# Design review: a minibinder against an Actinomycetota mRNA interferase

The target was an mRNA interferase from an Actinomycetota bacterium, or possibly one domain of it.

Target sequence: MTRYGAARPARPDKVERGQIWIVDFEPVLGKEMNKERPALVLSYDILNSSGWRLATVIPFSTKRMEGNELRLEVRPPLGGLRETSFAVCDYLRTISQARLMSYLGRLPAGLISEIGERVRISLEI

Starting binder, 65 residues: MLTEKQKEVRKQLKEIAGLLKEAKDYDDFKKEFEKRKEKLKLKFASEERGIAAALLFAPEILEEE

The target's site combined aromatic Tyr44 and Trp52, aliphatic residues such as Leu47, Leu92, Leu123 and Ile125, and charged ones including Arg93 and Arg120. The starting binder met it mainly through helix 3, with support from helices 1 and 2.

Every structure here was predicted, and every binding outcome was computed from those models rather than measured. Each trial made replacements in the best design so far, called the template.

## Trial 1: F44M+F57L

After F44M+F57L, the binder showed a loss in predicted affinity relative to the template. Its Phe57, in helix 3, had lain against target Val119, Arg120, Leu123 and Ile125, while loop residue Phe44 grazed target Leu123. The variant could not be placed reliably. Leucine may have covered this largely hydrophobic patch less well than a ring, but neither replacement was tested alone.

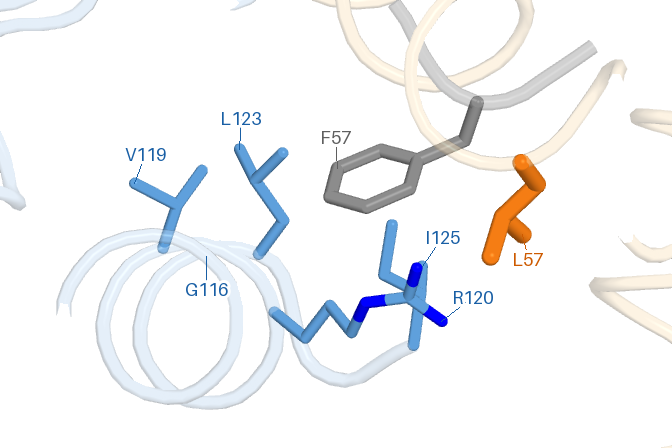
Binder F57L beside target Val119, Arg120, Leu123 and Ile125, with the old side chain gray, the new one orange and target residues blue. Only one of the repeated predictions is pictured each time, with dashes for its possible hydrogen bonds; only those that persist from model to model count as bonds in the text.

## Trial 2: A23S+Y26F+R49Q+F57Y

Given A23S+Y26F+R49Q+F57Y, the binder was predicted to bind better, and it became the template. In helix 3, Gln49 kept arginine's hydrogen bond to the backbone of target Asp90 and added contact with Leu123. Other contacts narrowed: binder Ser23 and Phe26 lost target Trp52, though Phe26 held on to target Leu54, and binder Tyr57 retained only target Ile125. These shifts did not readily explain the gain, and no single replacement could be credited.

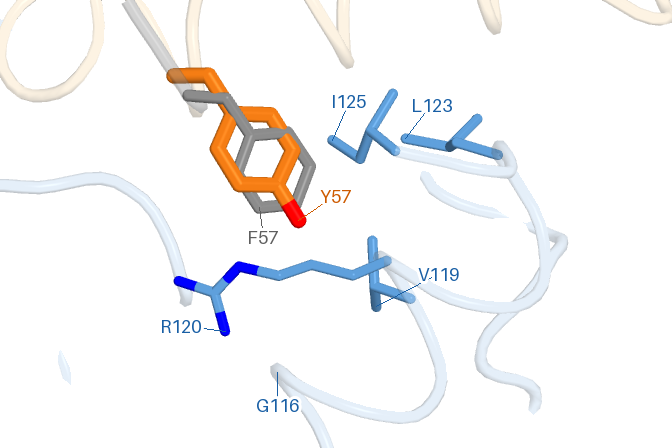
Binder F57Y beside target Val119, Arg120, Leu123 and Ile125.

## Trial 3: V9A+E48A

The binder was changed by V9A+E48A, and modelled binding was impaired. Its position 9, in helix 1, skimmed target Ile125 before and after. Binder Glu48 had rested on target Arg93, which alanine hardly reached, and neighbouring Gln49 lost its hydrogen bond to target Asp90. A loosening of this end of helix 3 may have been the cost.

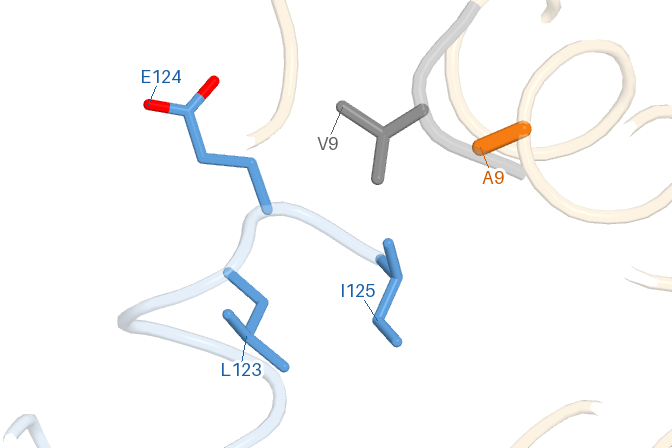
Binder V9A near target Leu123, Glu124 and Ile125.

## Trial 4: K5H+V9T+F26N+A52M

Judged against the template, K5H+V9T+F26N+A52M greatly diminished predicted binding, and no dependable complex emerged. Binder Lys5 and Val9 had been peripheral, whereas Phe26 had met target Leu54, and Ala52 had sat against target Leu92 and Arg93. Losing the ring or crowding alanine's place with methionine were both plausible causes.

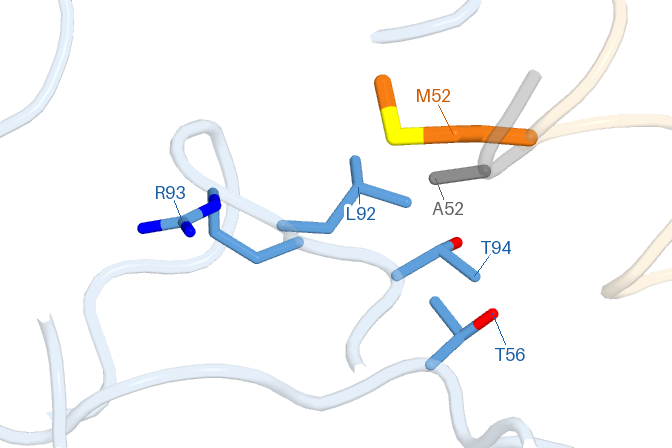
Binder A52M beside target Thr56, Leu92, Arg93 and Thr94.

## Trial 5: P59S

Introducing P59S gave tighter predicted binding, and it was carried forward. Binder Pro59, in helix 3, had touched target Tyr44 and Ile46. Serine gave up Ile46 but stayed against Tyr44 and hydrogen-bonded to its backbone. Proline has no hydrogen to donate and fits poorly within helices, so both the new bond and a more relaxed helix may have helped. Farther away, binder Ser23, Phe26 and Phe29 came into contact with target Trp52.

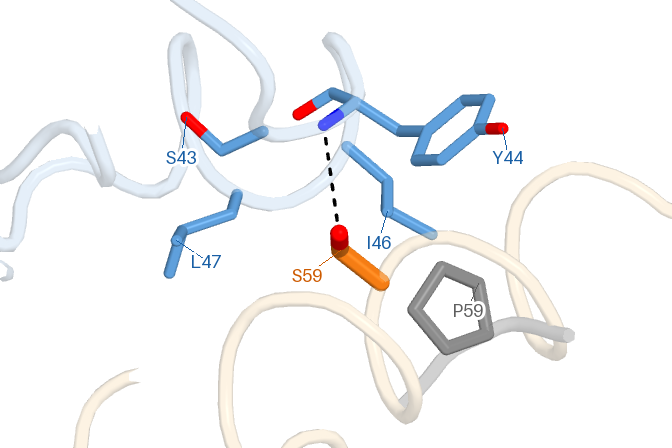
Binder P59S beside target Ser43, Tyr44, Ile46 and Leu47.

## Trial 6: E60D

After E60D, computed affinity fell far below the template's. Binder Asp60 preserved glutamate's hydrogen bond and packing with target Tyr44 and its salt bridge to Arg120, but adjacent Ser59 lost its bond to the target backbone. Aspartate is one carbon shorter, so reaching the same partners may have pulled helix 3 out of position.

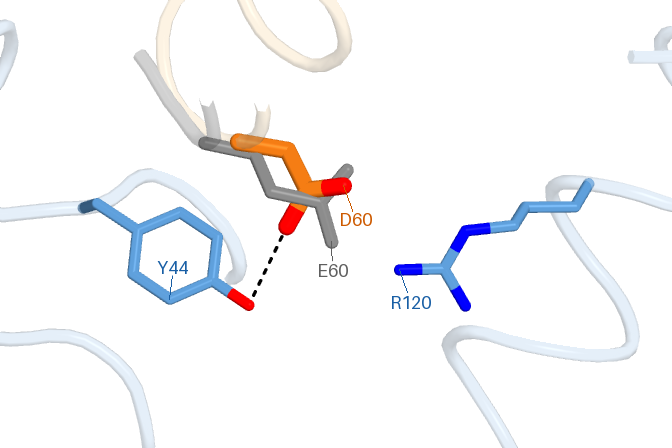
Binder E60D with target Tyr44 and Arg120.

## Trial 7: K43M+E48K

With K43M+E48K, the binder was expected to bind worse. In this template its Glu48 formed a salt bridge with target Arg93; lysine stayed in contact but brought a like charge, a plausible penalty. In the binder's loop, Met43 lost lysine's faint contact with target Leu123 and Glu124, and binder Leu42 left target Ile125, so the charge reversal could not take sole blame.

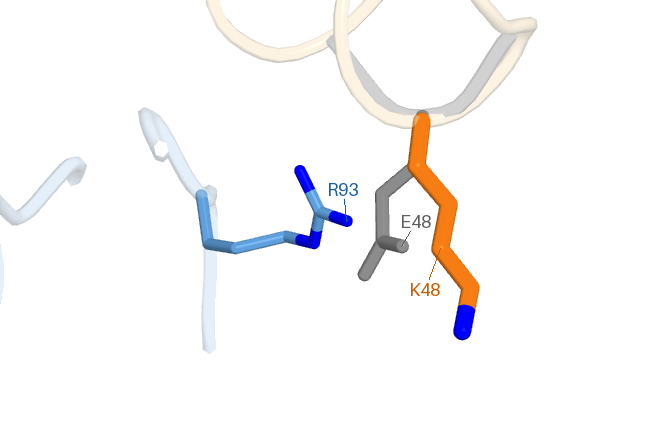
Binder E48K with target Arg93.

## Trial 8: E60N

The replacement E60N was followed by impaired binding in the model. Binder Asn60 still hydrogen-bonded to target Tyr44 but, being neutral, formed no salt bridge with Arg120. Aspartate had kept that bridge and fared worse still, so charge alone was insufficient. Both replacements were shorter than glutamate, suggesting that reach mattered.

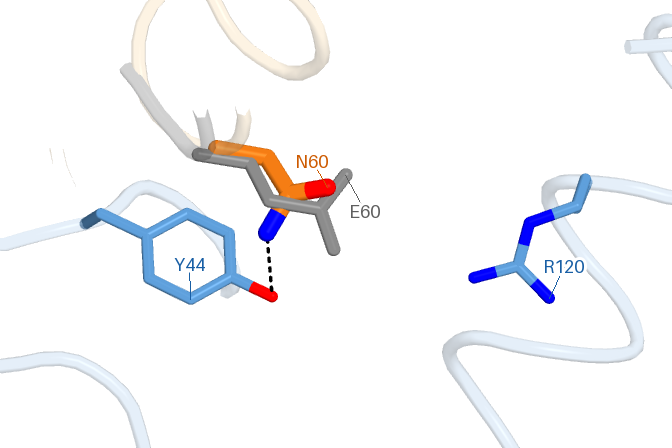
Binder E60N with target Tyr44 and Arg120.

## Trial 9: E48A+L55T

Compared with the template, E48A+L55T conferred improved predicted binding, and both replacements were kept. Binder Ala48 touched target Arg93 without the salt bridge, and Thr55, also in helix 3, retained target Leu47 but released Thr94. Binder Phe26 now reached that threonine, and binder Leu20 reached target Leu47. The smaller residue 55 may have let helices 1 and 2 settle closer, though the two replacements were not separated.

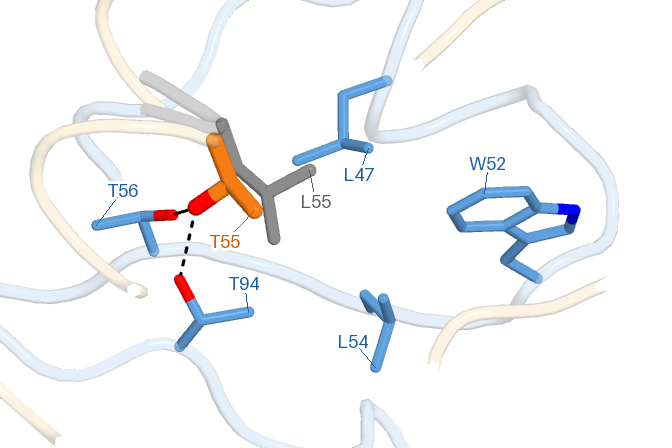
Binder L55T among target Leu47, Trp52, Leu54 and Thr94.

## Trial 10: L20F+L56I

Introducing L20F+L56I loosened modelled binding. Binder Phe20, in helix 1, met target Leu47 and Trp52 as leucine had. Binder Ile56 kept target Leu42 and Thr56 but lost Tyr44, perhaps because isoleucine branches nearer the backbone. Either replacement could have contributed.

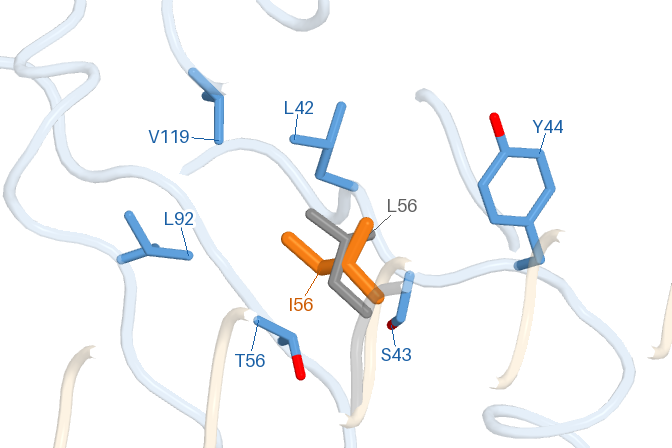
Binder L56I among target Leu42, Tyr44, Thr56 and Leu92.

## Trial 11: V9T+A48E+A58G+S59T

After V9T+A48E+A58G+S59T, the binder showed a large loss in predicted affinity. Its Glu48 regained the salt bridge to target Arg93, but Thr9 slipped off target Ile125, and Thr59 traded serine's hold on target Tyr44 for contact with Ile46. Binder Glu63 also lost its hydrogen bond to the Ile46 backbone. Binder position 58 had no lasting contact either way, but glycine there, beside a branched threonine, may have unsettled helix 3.

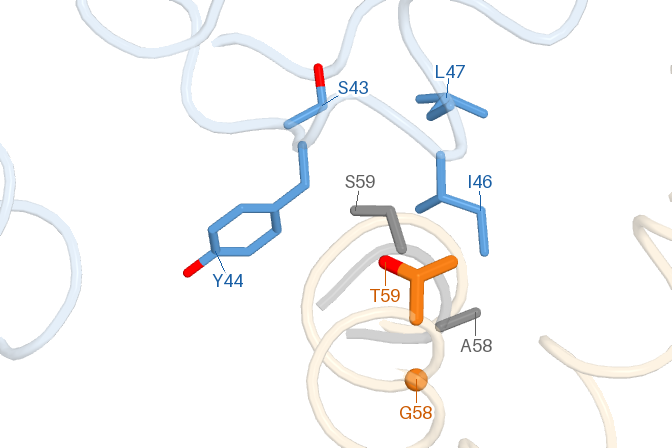
Binder S59T+A58G near target Ser43, Tyr44, Ile46 and Leu47.

## Trial 12: L20F

Given L20F alone, the binder was predicted to bind worse. The ring kept leucine's partners, target Leu47 and Trp52, while binder Leu42 lost target Glu124. The local contacts offered no clear explanation, though added bulk was a possibility. This replacement evidently carried a cost without L56I.

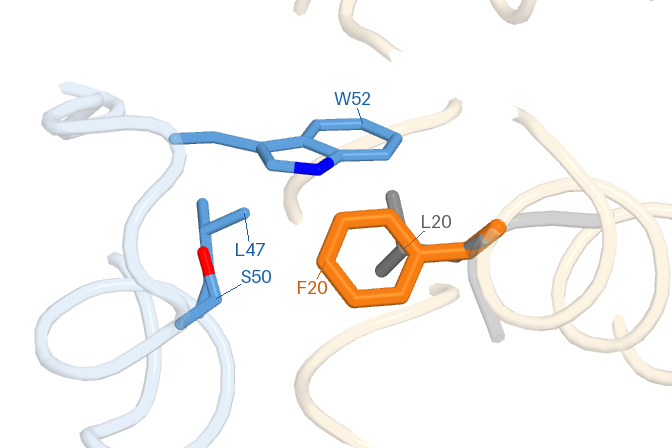
Binder L20F beside target Leu47, Ser50 and Trp52.

## Trial 13: I51S

The binder was changed by I51S, and computed binding weakened. Both residues, in helix 3, only brushed target Thr94, so contacts did not account for the result. Isoleucine may have supported the binder's own fold.

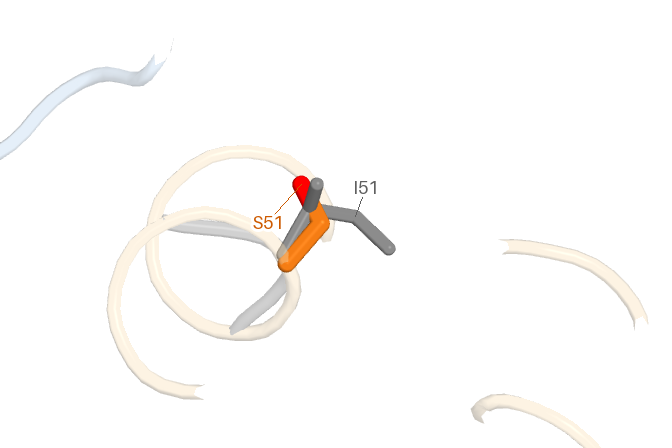
Binder I51S, with no target residue near enough to draw.

## Trial 14: F29Y

Against the template, F29Y sharply diminished predicted binding. The ring in helix 2 still met target Trp52, but contacts shifted elsewhere. Binder Leu20, Leu42 and Phe44 lost target Leu47, Glu124 and Leu123 respectively, while binder Ala53 and Tyr57 gained target Leu123 and Val119. The added hydroxyl may have been hard to accommodate in nonpolar surroundings.

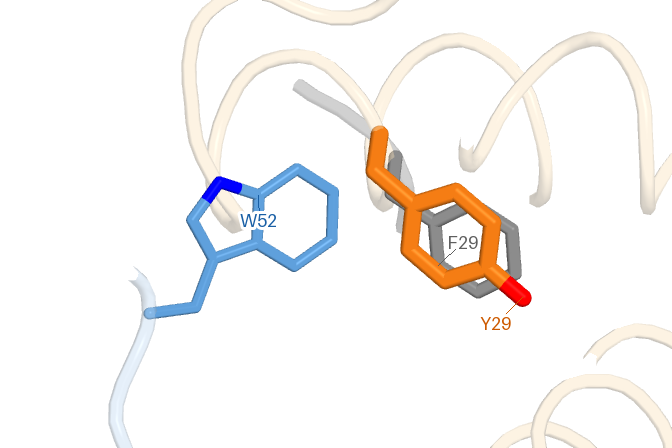
Binder F29Y with target Trp52.

## Trial 15: S23Y+A48E+Q49K+Y57W

Introducing S23Y+A48E+Q49K+Y57W gave much looser modelled binding. Binder Tyr23 made a backbone hydrogen bond to target Trp52, Glu48 paired with target Arg93, and Trp57 kept tyrosine's partners. However, binder Lys49, though still bonded to target Asp90, lost Leu92 and Leu123. Target Tyr44 also lost its packing with binder Leu56 and its hydrogen bond with Glu60. Those losses apparently outweighed the new polar contacts.

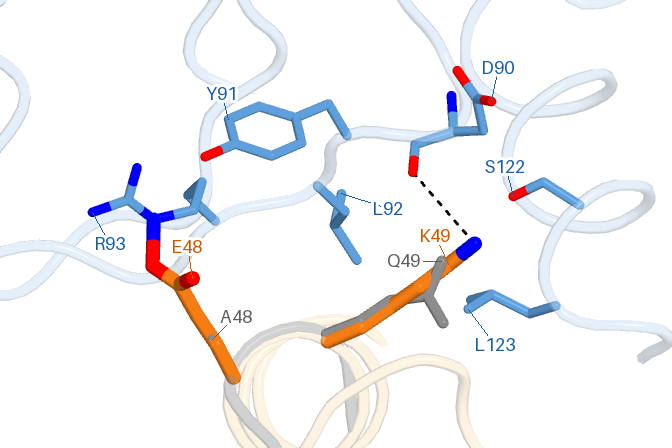
Binder Q49K+A48E near target Asp90, Leu92, Arg93 and Leu123.

## Trial 16: K24S+F26G+F44H+A52V

After K24S+F26G+F44H+A52V, predicted affinity dropped steeply, and the binder's placement became uncertain. Its Lys24 had been marginal, but Phe26 had covered target Trp52, Leu54 and Thr94, Phe44 had met target Leu123, and Ala52 had fitted against target Leu92 and Arg93. Lost hydrophobic surface and crowding by valine could each have contributed.

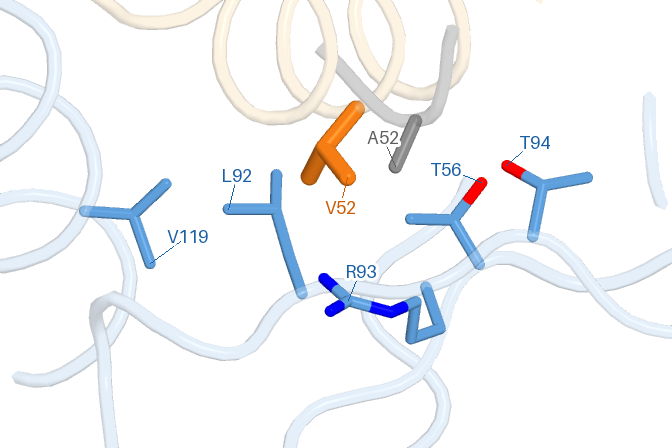
Binder A52V, laid onto the earlier design's pose, near target Thr56, Leu92, Arg93 and Thr94.

## Trial 17: E22K+D28E

With E22K+D28E, the binder was expected to bind about as well as the template, which was retained. Neither binder position, in helices 1 and 2 respectively, engaged the target consistently before or after, which probably explained the tolerance. Binder Val9 and Leu42 lost target Ile125 and Glu124 respectively, at no evident cost.

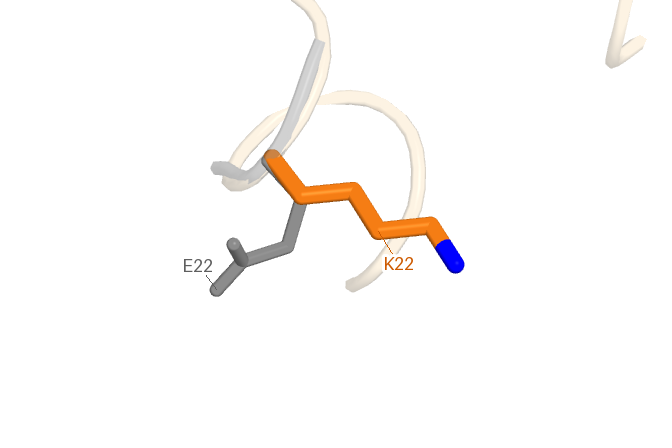
Binder E22K, with no target residue near enough to draw.

## Trial 18: D25E+F29Y+L56I+E60D

The binder was changed by D25E+F29Y+L56I+E60D, and predicted binding was severely impaired, with no trustworthy arrangement to inspect. Its Asp25 had only grazed target Trp52, but Phe29 had leaned on that ring, and Leu56 and Glu60 had both engaged target Tyr44. F29Y and E60D had each been very costly alone, making them the likeliest causes.

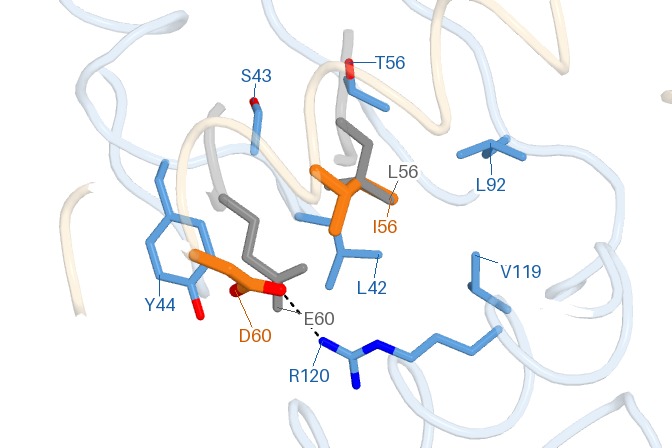
Binder L56I+E60D among target Leu42, Tyr44, Thr56 and Arg120.

## The final design: A23S+Y26F+E48A+R49Q+L55T+F57Y+P59S

The best design came from trial 9 and included the replacements of trials 2 and 5. It was predicted to bind far better than the start, with a confidently modelled interface.

Final sequence: MLTEKQKEVRKQLKEIAGLLKESKDFDDFKKEFEKRKEKLKLKFASEAQGIAAATLYASEILEEE

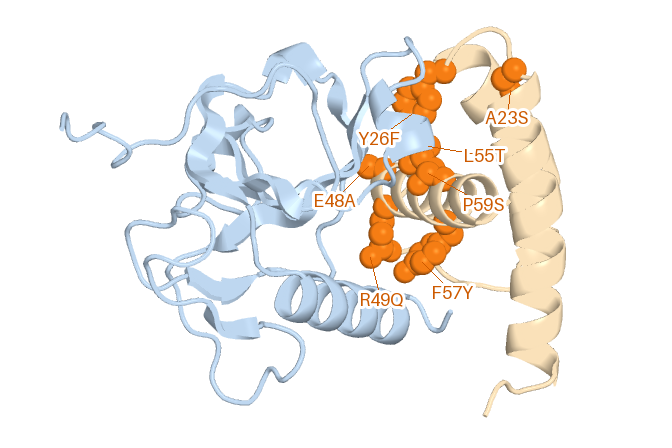
The final complex, with the target pale blue, the binder pale orange and side chains that differ from the start as orange spheres.

## What the predictions favored

Helix 3 carried most of the interface. Around target Tyr44, the predictions favored binder Ser59 for its hydrogen bond to the backbone, and Glu60 for a long acidic side chain that also reached target Arg120. Around target Trp52, they favored binder Leu20 and Phe29, hydrophobic residues without extra bulk or a hydroxyl. Single replacements supported each of these preferences, and also the retention of binder Ile51.

Evidence from combined replacements was less certain. It pointed to a small Ala52 against target Leu92, Gln49 bonding to target Asp90, compact Ala48 and Thr55, Leu56 beside target Tyr44, and aromatic rings at binder positions 26, 44 and 57. A salt bridge to target Arg93 was dispensable.

The predictions disfavored shortening binder Glu60, enlarging Leu20 and adding a hydroxyl to Phe29. Combinations that enlarged binder Ala52, removed the Phe26 ring or put lysine beside target Arg93 also fared poorly.